Nanobody variants against a Micrococcales phospholipase A2

A phenylalanine sits in a loop of the target, a phospholipase A2 from Micrococcales, beside helices bearing both charged and nonpolar side chains. The starting nanobody meets this site with CDR2, CDR3 and part of its framework. Every structure and every effect on binding described here is computed rather than measured.

Target sequence, possibly one domain of the protein: MPQASAASPAAATEETNGCSYSPDHWGRADFKPTCDDHDRCYSSTSFVDRLDCDTVFLSGLTASCTRAYPTETIRRNACLGVANVYYYAVRNAGGAFYEGQGLNN

Starting nanobody: QVQLQESGGGTVQPGGSLKLSCSAAPEIADSIEVVGWFRQAPGQEREFVAGIIVGFGLAYYADSVKGRFTISRDNAMNAVYLQMNSVKAEDTAVYYCAASLRLFVSGKAEDYDYWGQGTQVTVSS

Here is the predicted structure of the unmutated complex.
């Protein structure tokens, strides 16, 4: 009887996103669209400098926090703190992942 | 109907300058997040030229035009401009304005939601 061949290298490569090392959400704040945009900004089809990608990234994360917690100041500030941690992570380690055609700054 | 409209195309000598404009219909103008300029020479694929993230005023360029072209926005007129300086024969193409309603920073044509009809730029040498 023929055996099915295993052709799936399932864990060989994940499409690592700007959020791969961090959750896509914090409470009600949805970071995934911002992370997806940041990944696209780092991709080989992008002409945007890495620093500019990261600046837009922080702004998007910040907006997600404000949208999620418009009146809940303590939770909003905690969310903004996480947004800054995400930003620091890409500023510190993102250079190895930047594949764009802009400056890797 | 007409959502984006280019103007300013024409004939220019090598080394000269030309300014293109892209106007958005009022219905979408406040929703536009990114504006890009693309160009297509005969027999070639449409290629990215320049883009701007309108909320940040943050411009970015293809390497072939960096330092020669400047993209900018006039918020009062809901218009985006492409200032083309030091033009070369290889800049001859139909130039298209494109807009995205999402903050998609991309040089890929399929990531843009609205397109103008194009304006011809001819660099005569």
């Amino acid at each position: 009887m023929p055996q099915a061949s295993a052709a799936s290298p399932a864990a060989a490569t994940e499409e690592t996103n700007g959020c791969s090392y961090s959750p896509d959400h914090w409470g009600r704040a949805d970071f995934k669209p911002t992370c997806d945009d940041h990944d696209r900004c780092y991709s080989s089809t992008s002409f945007v400098d890495r620093l500019d990608c990261d600046t837009v990234f922080l702004s998007g994360l910040t907006a997600s926090c404000t949208r999620a917690y418009p009146t809940e100041t303590i939770r909003r500030n905690a969310c903004l703190g996480v947004a800054n941690v995400y930003y620091y992570a890409v500023r510190n380690a993102g250079g190895a992942f930047y594949e764009g055609q802009g400056l890797n700054n | 109907q007409v959502q984006l409209q280019e103007s300013g195309g024409g004939t220019v000598q090598p080394g000269g300058s030309l300014k293109l404009s892209c106007s958005a219909a009022p219905e979408i103008a406040d929703s536009i997040e990114v504006v890009g300029w693309f160009r297509q020479a005969p027999g070639q694929e449409r290629e990215f030229v320049a883009g701007i993230i309108v909320g940040f005023g943050l411009a970015y360029y293809a390497d072939s035009v960096k330092g020669r072209f400047t993209i900018s926005r006039d918020n009062a007129m809901n218009a985006v401009y492409l200032q083309m300086n030091s033009v070369k024969a290889e800049d001859t193409a139909v130039y298209y304005c494109a807009a995205s309603l999402r903050l998609f920073v991309s040089g890929k044509a399929e990531d843009y939601d609205y397109w103008g009809q194009g304006t011809q730029v001819t660099v005569s040498s």

Numbering is sequential along each chain and follows no antibody scheme. Residues belong to the nanobody unless marked as the target's. Each variant is made from, and compared with, the reference: the best design so far, initially the starting nanobody.

Problem 1. Is the variant with I53R and L58P, both in CDR2, predicted to bind more tightly than the reference? Solution. No, far less tightly. In the reference, I53 grazes target V56 and L58 rests against target D52. The variant cannot be placed reliably, so its contacts are unknown. Arginine brings charge near a nonpolar side chain and proline restricts the backbone; either could be responsible.

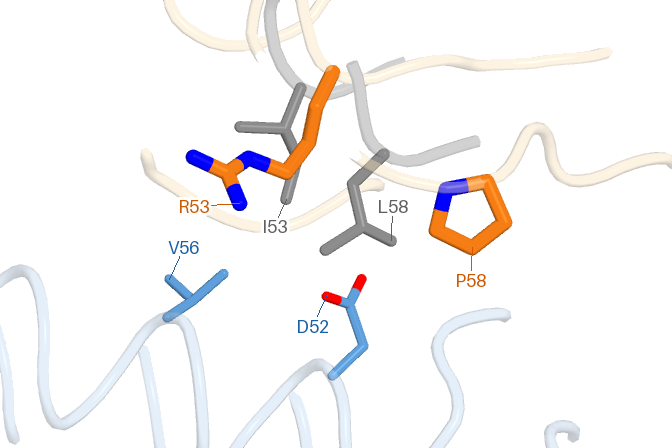
L58P and I53R beside target D52 and V56, with old side chains in gray, new ones in orange and target residues in blue. Throughout, dashed lines are the polar contacts of just the one model drawn; the text goes by what most predictions agree on, which may be fewer bonds.

Problem 2. If L58E in CDR2 and L103Y in CDR3 were the only differences from the reference, would predicted binding remain the same? Solution. No, it would decrease. L58 lies against target D52, and L103 against target V56, both on a helix. No dependable pose emerges, but glutamate might be repelled by the aspartate, and tyrosine might fit the valine less neatly than leucine does.

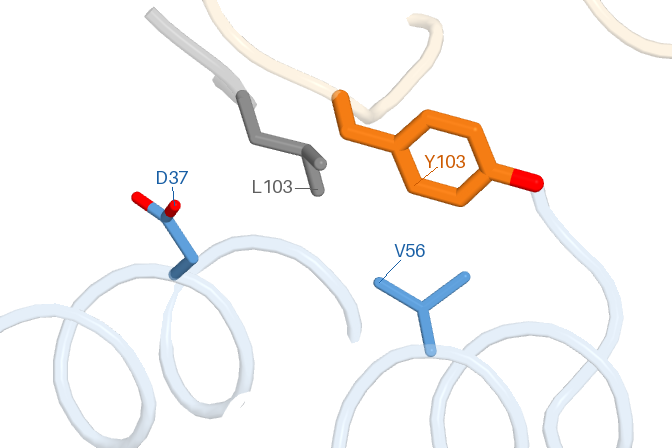
L103Y with target D37 and V56.

Problem 3. Is the variant with Y60K in CDR2 and L103V in CDR3 a predicted improvement over the reference? Solution. No, it is a large step backward, with an uncertain pose. The ring of Y60 lies on target F47 and V48, a nonpolar patch that a flexible, charged lysine would probably cover poorly. Valine also shortens the reach from position 103 to target V56.

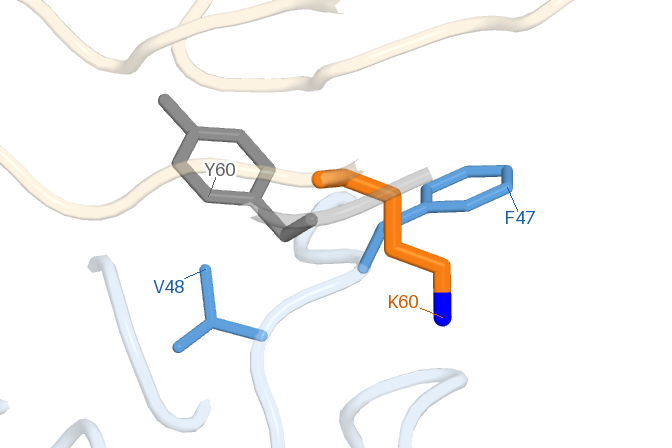
Y60K with target F47 and V48.

Problem 4. Is the variant with V105E and G107Y, both in CDR3, expected to bind more tightly than the reference? Solution. No, much less tightly. V105 nestles against target C41 and V48, while G107 makes a backbone-to-backbone hydrogen bond with target T45. The variant has no trustworthy placement. Burying a carboxylate would be costly, and a large ring could crowd the paired backbones.

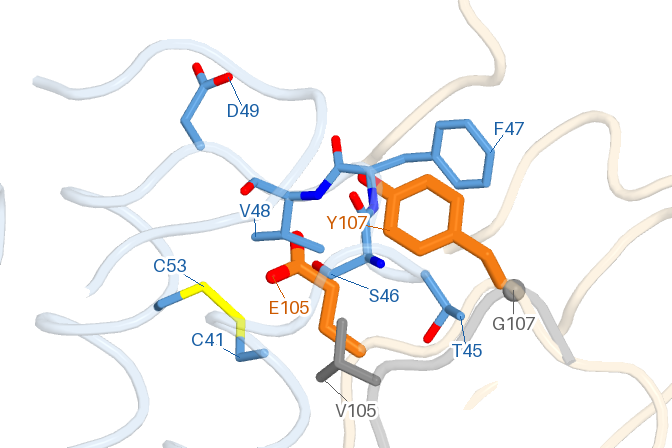
V105E and G107Y laid onto the earlier design's pose, near target C41, T45, F47 and V48.

Problem 5. With F56V in CDR2 and L103V in CDR3, would predicted binding remain the same? Solution. No, it would decrease. F56 covers target V56 and S59, and L103 also meets that valine. The new pose is unresolved, but both replacements are smaller and plausibly leave the helix less covered. Variant 3 shares L103V and fares worse, hinting that Y60K costs more than F56V.

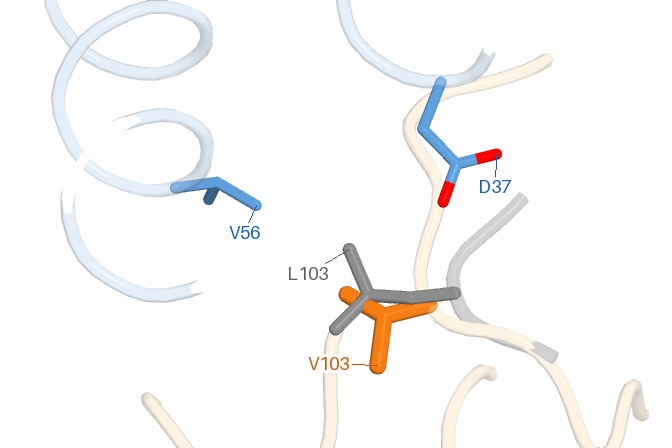
L103V laid onto the earlier design's pose, near target D37 and V56.

Problem 6. Is the variant with R102A and S106P, both in CDR3, a predicted improvement? Solution. No, it falls far behind and has no reliable pose. R102 only brushes target P33, and S106 makes no lasting contact, so direct contacts do not explain the loss. Proline may distort CDR3, though the arginine could also matter.

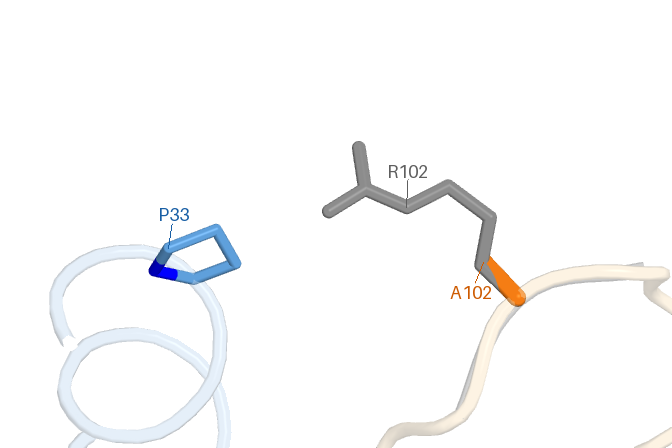
R102A laid onto the earlier design's pose, near target P33.

Problem 7. Is the variant with L103R and F104W, both in CDR3, predicted to bind more tightly than the reference? Solution. Yes, more tightly. L103 rests on target V56, whereas R103 only skims it and target D37. F104 lies against target D37 and R40, and W104 keeps the contact with R40. Framework A62 loses touch with target F47. These contacts do not obviously explain a gain, although a positive charge may suit the nearby aspartate and a broader ring may suit the target's arginine. This variant becomes the reference, carrying both changes forward.

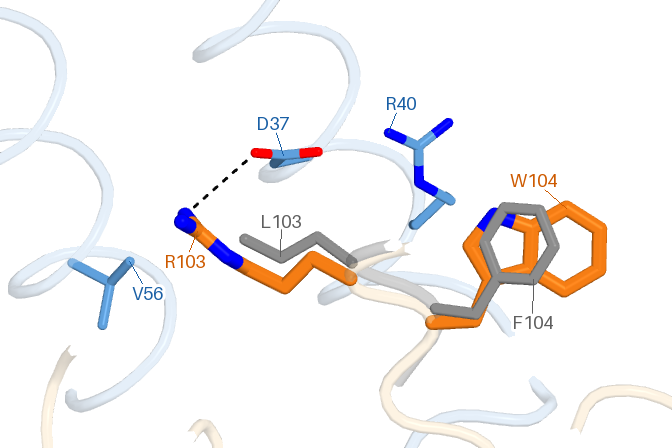
L103R and F104W with target D37, R40 and V56, the old binder laid onto the new pose.

Problem 8. If S106R and K108N in CDR3 were the only differences from the reference, would predicted binding remain the same? Solution. No, it would drop sharply. S106 now brushes target T45, and K108 lies against it. The variant's position is uncertain. Arginine may be too bulky at 106, or asparagine too short to replace lysine's long chain on the threonine.

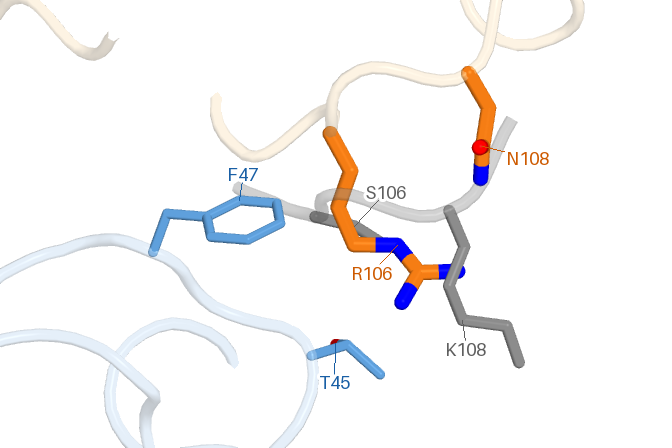
S106R and K108N with target T45 and F47.

Problem 9. Is the variant with F56G in CDR2 and W104F in CDR3 a predicted improvement? Solution. No, it is a major setback, without a convincing pose. Glycine removes the ring that covers target V56 and S59, while phenylalanine offers target R40 less surface than tryptophan. Since the starting design holds a pose with F104, suspicion leans toward F56G, though it is not tested alone.

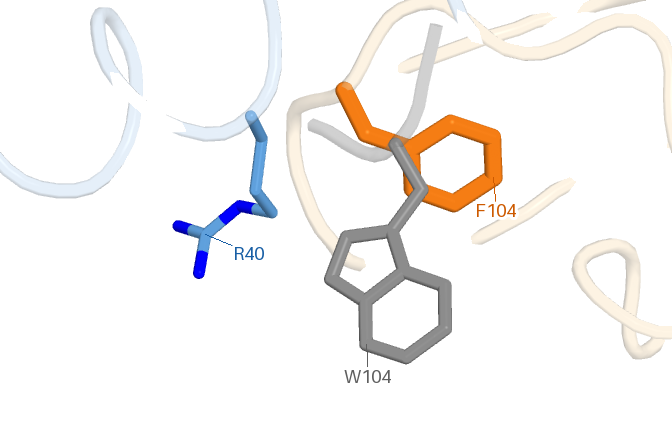
W104F laid onto the earlier design's pose, near target R40.

Problem 10. Is the variant with V105H and G107M, both in CDR3, computed to bind more tightly than the reference? Solution. No, far less tightly, and it cannot be placed with confidence. As in variant 4, the changes fall on the valine against target C41 and V48 and the glycine bonded to target T45. A polar ring may suit the first site poorly, and a long side chain may crowd the second.

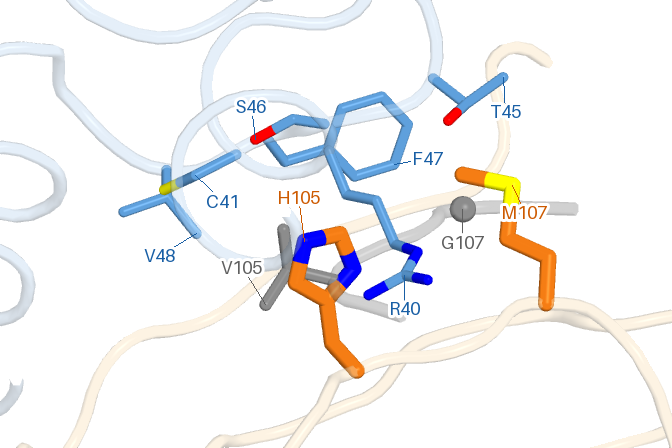
V105H and G107M with target C41, T45, F47 and V48.

Problem 11. With G107V and K108R, both in CDR3, would predicted binding remain the same? Solution. No, it would increase greatly. V107 preserves the backbone hydrogen bond with target T45 and adds packing against target T45 and F47. R108 rests on target T45, as lysine does. Elsewhere, I53 settles against target V48, Y60 gains a hydrogen bond to target D52, and R102 packs against target D37, while V105 leaves target C41. The gain may reflect this wider adjustment, and neither change can be credited alone. Both pass into the new reference.

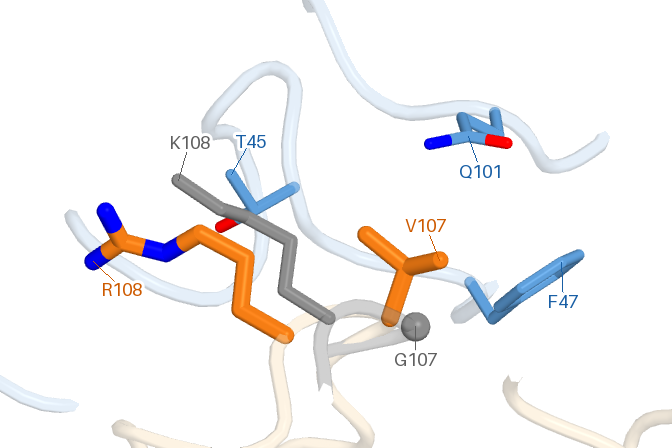
G107V and K108R with target T45, F47 and Q101.

Problem 12. Is the variant with S106G and V107Y, both in CDR3, a predicted improvement? Solution. No, it is a long step backward, with no settled pose. S106 has only a glancing contact with target T45, but glycine could loosen the loop. V107 fits against target T45 and F47, where tyrosine may be too large, consistent with variant 4.

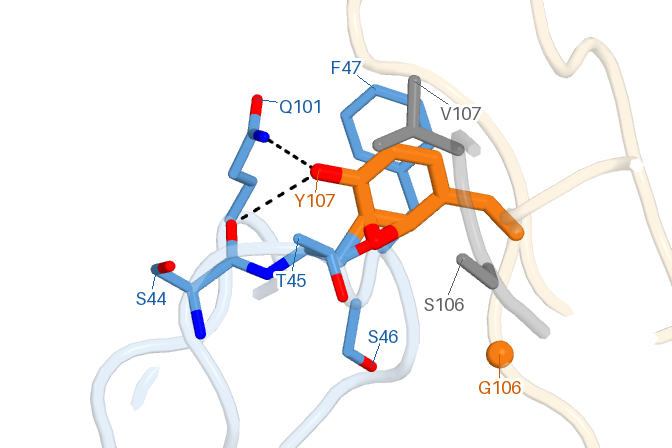
V107Y and S106G with target T45, S46 and F47.

Problem 13. Is the variant with L58R and Y60M, both in CDR2, predicted to bind more tightly than the reference? Solution. No, much less tightly. L58 packs against target D52, while Y60 hydrogen bonds to that aspartate and covers target F47 and V48. Arginine might seem a natural partner for aspartate, but no reliable pose supports such a pairing. Methionine lacks both the ring and the hydroxyl of tyrosine, which could account for the loss.

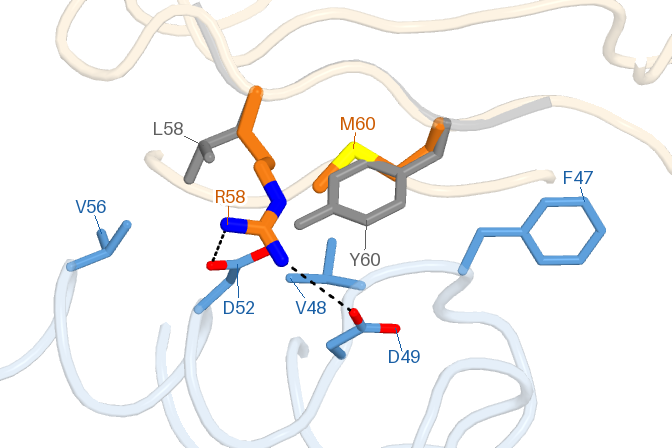
Y60M and L58R with target F47, V48 and D52.

Problem 14. If R103S and W104L in CDR3 were the only differences from the reference, would predicted binding remain the same? Solution. No, it would fall steeply. In this reference, R103 hydrogen bonds through its backbone to target D37 and packs against target V56; serine merely grazes both. W104 spans target R40, C41, T45 and S46, whereas leucine retains only R40 and S46. The smaller side chains appear to leave the junction of helix and loop underfilled.

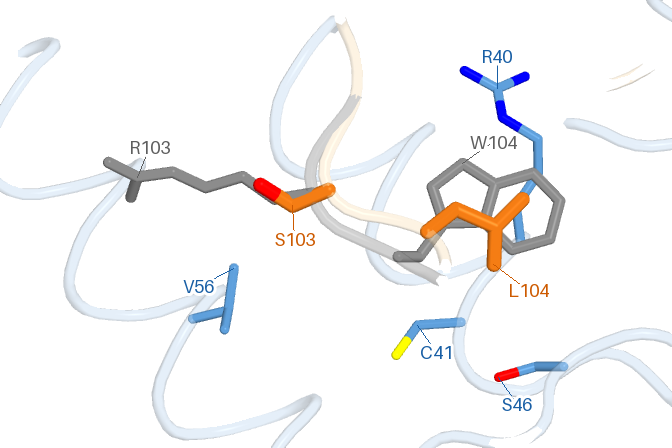
W104L and R103S with target R40, C41, S46 and V56, the old binder laid onto the new pose.

Problem 15. Is the variant with F56M in CDR2 and R103N in CDR3 a predicted improvement? Solution. No, it is far worse. M56 keeps the contact with target V56 but trades target S59 for target T55. N103 still meets target V56, yet the backbone hydrogen bond to target D37 disappears. Any amino acid here has a backbone, so arginine may help by positioning it. The lost charge or the lost ring at 56 could also contribute.

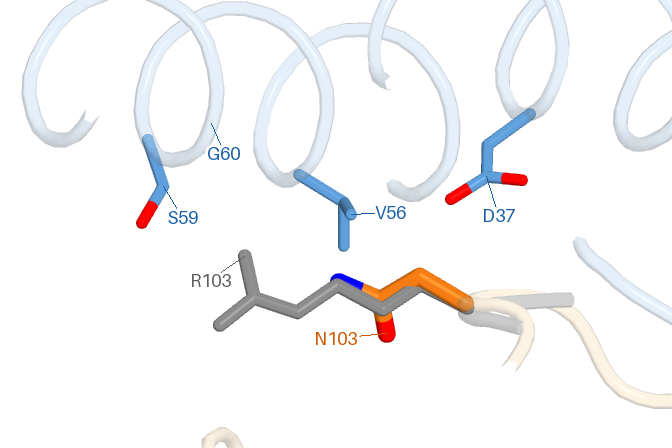
R103N with target D37, V56, S59 and G60.

Problem 16. Is the variant with L58Y and Y60W, both in CDR2, expected to bind more tightly than the reference? Solution. No, far less tightly, and its pose is undetermined. Both changes enlarge side chains that already meet the target, L58 at target D52 and Y60 at target F47 and V48. Crowding is plausible, and tryptophan also lacks the hydroxyl suited to bonding with target D52.

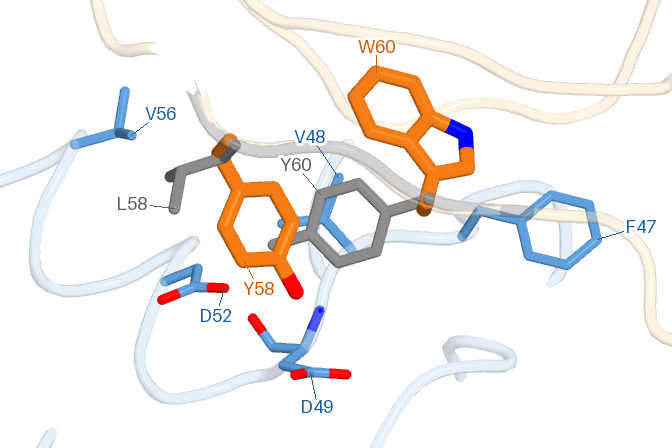
L58Y and Y60W laid onto the earlier design's pose, near target F47, V48 and D52.

Problem 17. With F56D in CDR2 and R102H in CDR3, would predicted binding remain the same? Solution. No, it would decrease greatly. R102 now forms a salt bridge with target D37, despite lying near the like charge of target R40. The variant lacks a credible pose, but histidine, shorter and mostly neutral, would probably forfeit that bridge. Aspartate also replaces the ring on target V56 and S59 with a charge.

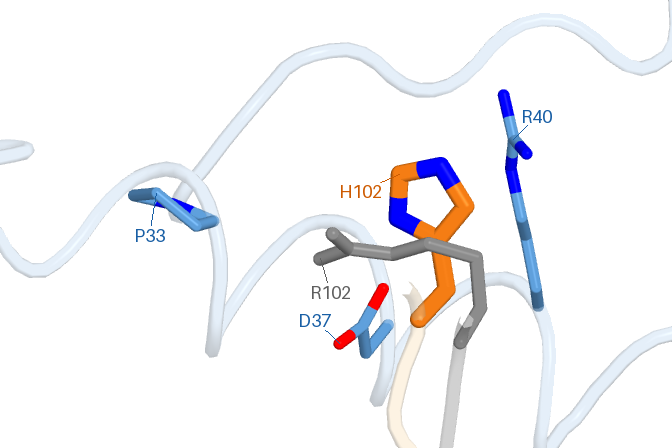
R102H with target P33, D37 and R40.

Problem 18. Is the variant with R102K and V105W, both in CDR3, a predicted improvement? Solution. No, it is a large step backward, with no secure placement. Lysine keeps the charge that pairs with target D37, though not arginine's geometry. V105 packs against target F47 and V48 and makes a backbone-to-backbone hydrogen bond with F47. Tryptophan could pry those backbones apart, so the result does not show that lysine alone is harmful.

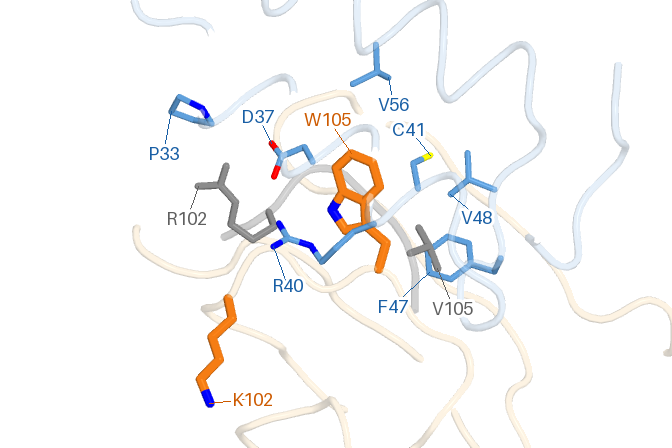
V105W and R102K with target D37, R40, F47 and V48.

Problem 19. Is the variant with V105I and V107G, both in CDR3, predicted to bind more tightly than the reference? Solution. Yes, more tightly. I105 keeps the backbone bond with target F47 and the packing on target V48, but no longer packs on F47. G107 keeps the backbone bond with target T45 while giving up valine's packing. Y60 gains contact with target D49 and a hydrogen bond to its backbone, and I53 leaves target V48. A subtle reseating may explain the gain, and valine at 107 is evidently dispensable alongside I105. Both changes are kept.

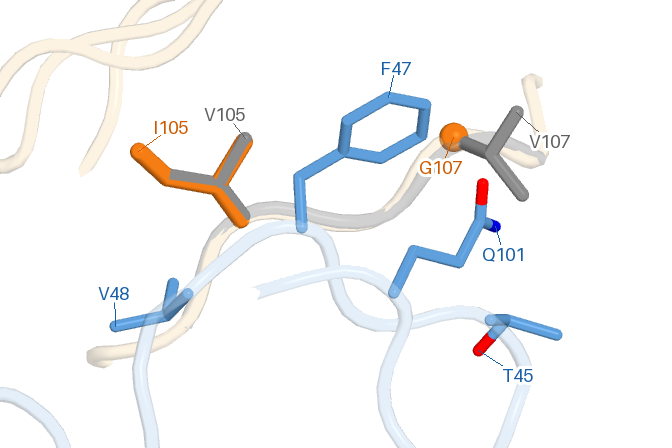
V105I and V107G with target T45, F47 and V48.

Variant 19 is the best design overall. It differs from the start by L103R, F104W, V105I and K108R, has a confidently modelled interface, and is predicted to bind far better.

Final nanobody: QVQLQESGGGTVQPGGSLKLSCSAAPEIADSIEVVGWFRQAPGQEREFVAGIIVGFGLAYYADSVKGRFTISRDNAMNAVYLQMNSVKAEDTAVYYCAASLRRWISGRAEDYDYWGQGTQVTVSS

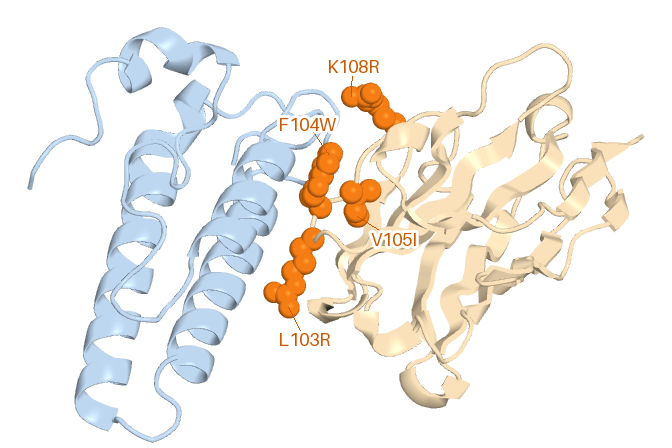
The final complex, with the target in pale blue, the binder in pale orange and the side chains that differ from the start as orange spheres.

What does this target want from a binder? Because the changes come in pairs, preferences at single positions are inferences. Along the target's loop, the predictions favor backbone pairing: a branched aliphatic residue at 105, bonded to target F47 and packed on target V48, and glycine or valine at 107, bonded to target T45. A long basic side chain at 108 rests on that threonine. Framework F48 and Y60 cover target F47, and Y60 also hydrogen bonds to target D49 and D52.

On the helices, the predictions favor R102 for its salt bridge with target D37, R103 reaching across target D37 and V56, and the broad ring of W104 against target R40, C41 and S46. In CDR2, they favor keeping F56 on target V56 and S59, and L58 against target D52.

They disfavor variants that put charged or ring-bearing side chains at 105, large ones at 107, or short ones at 103, as well as those that replace F56, L58, Y60, R102 or the inconspicuous S106.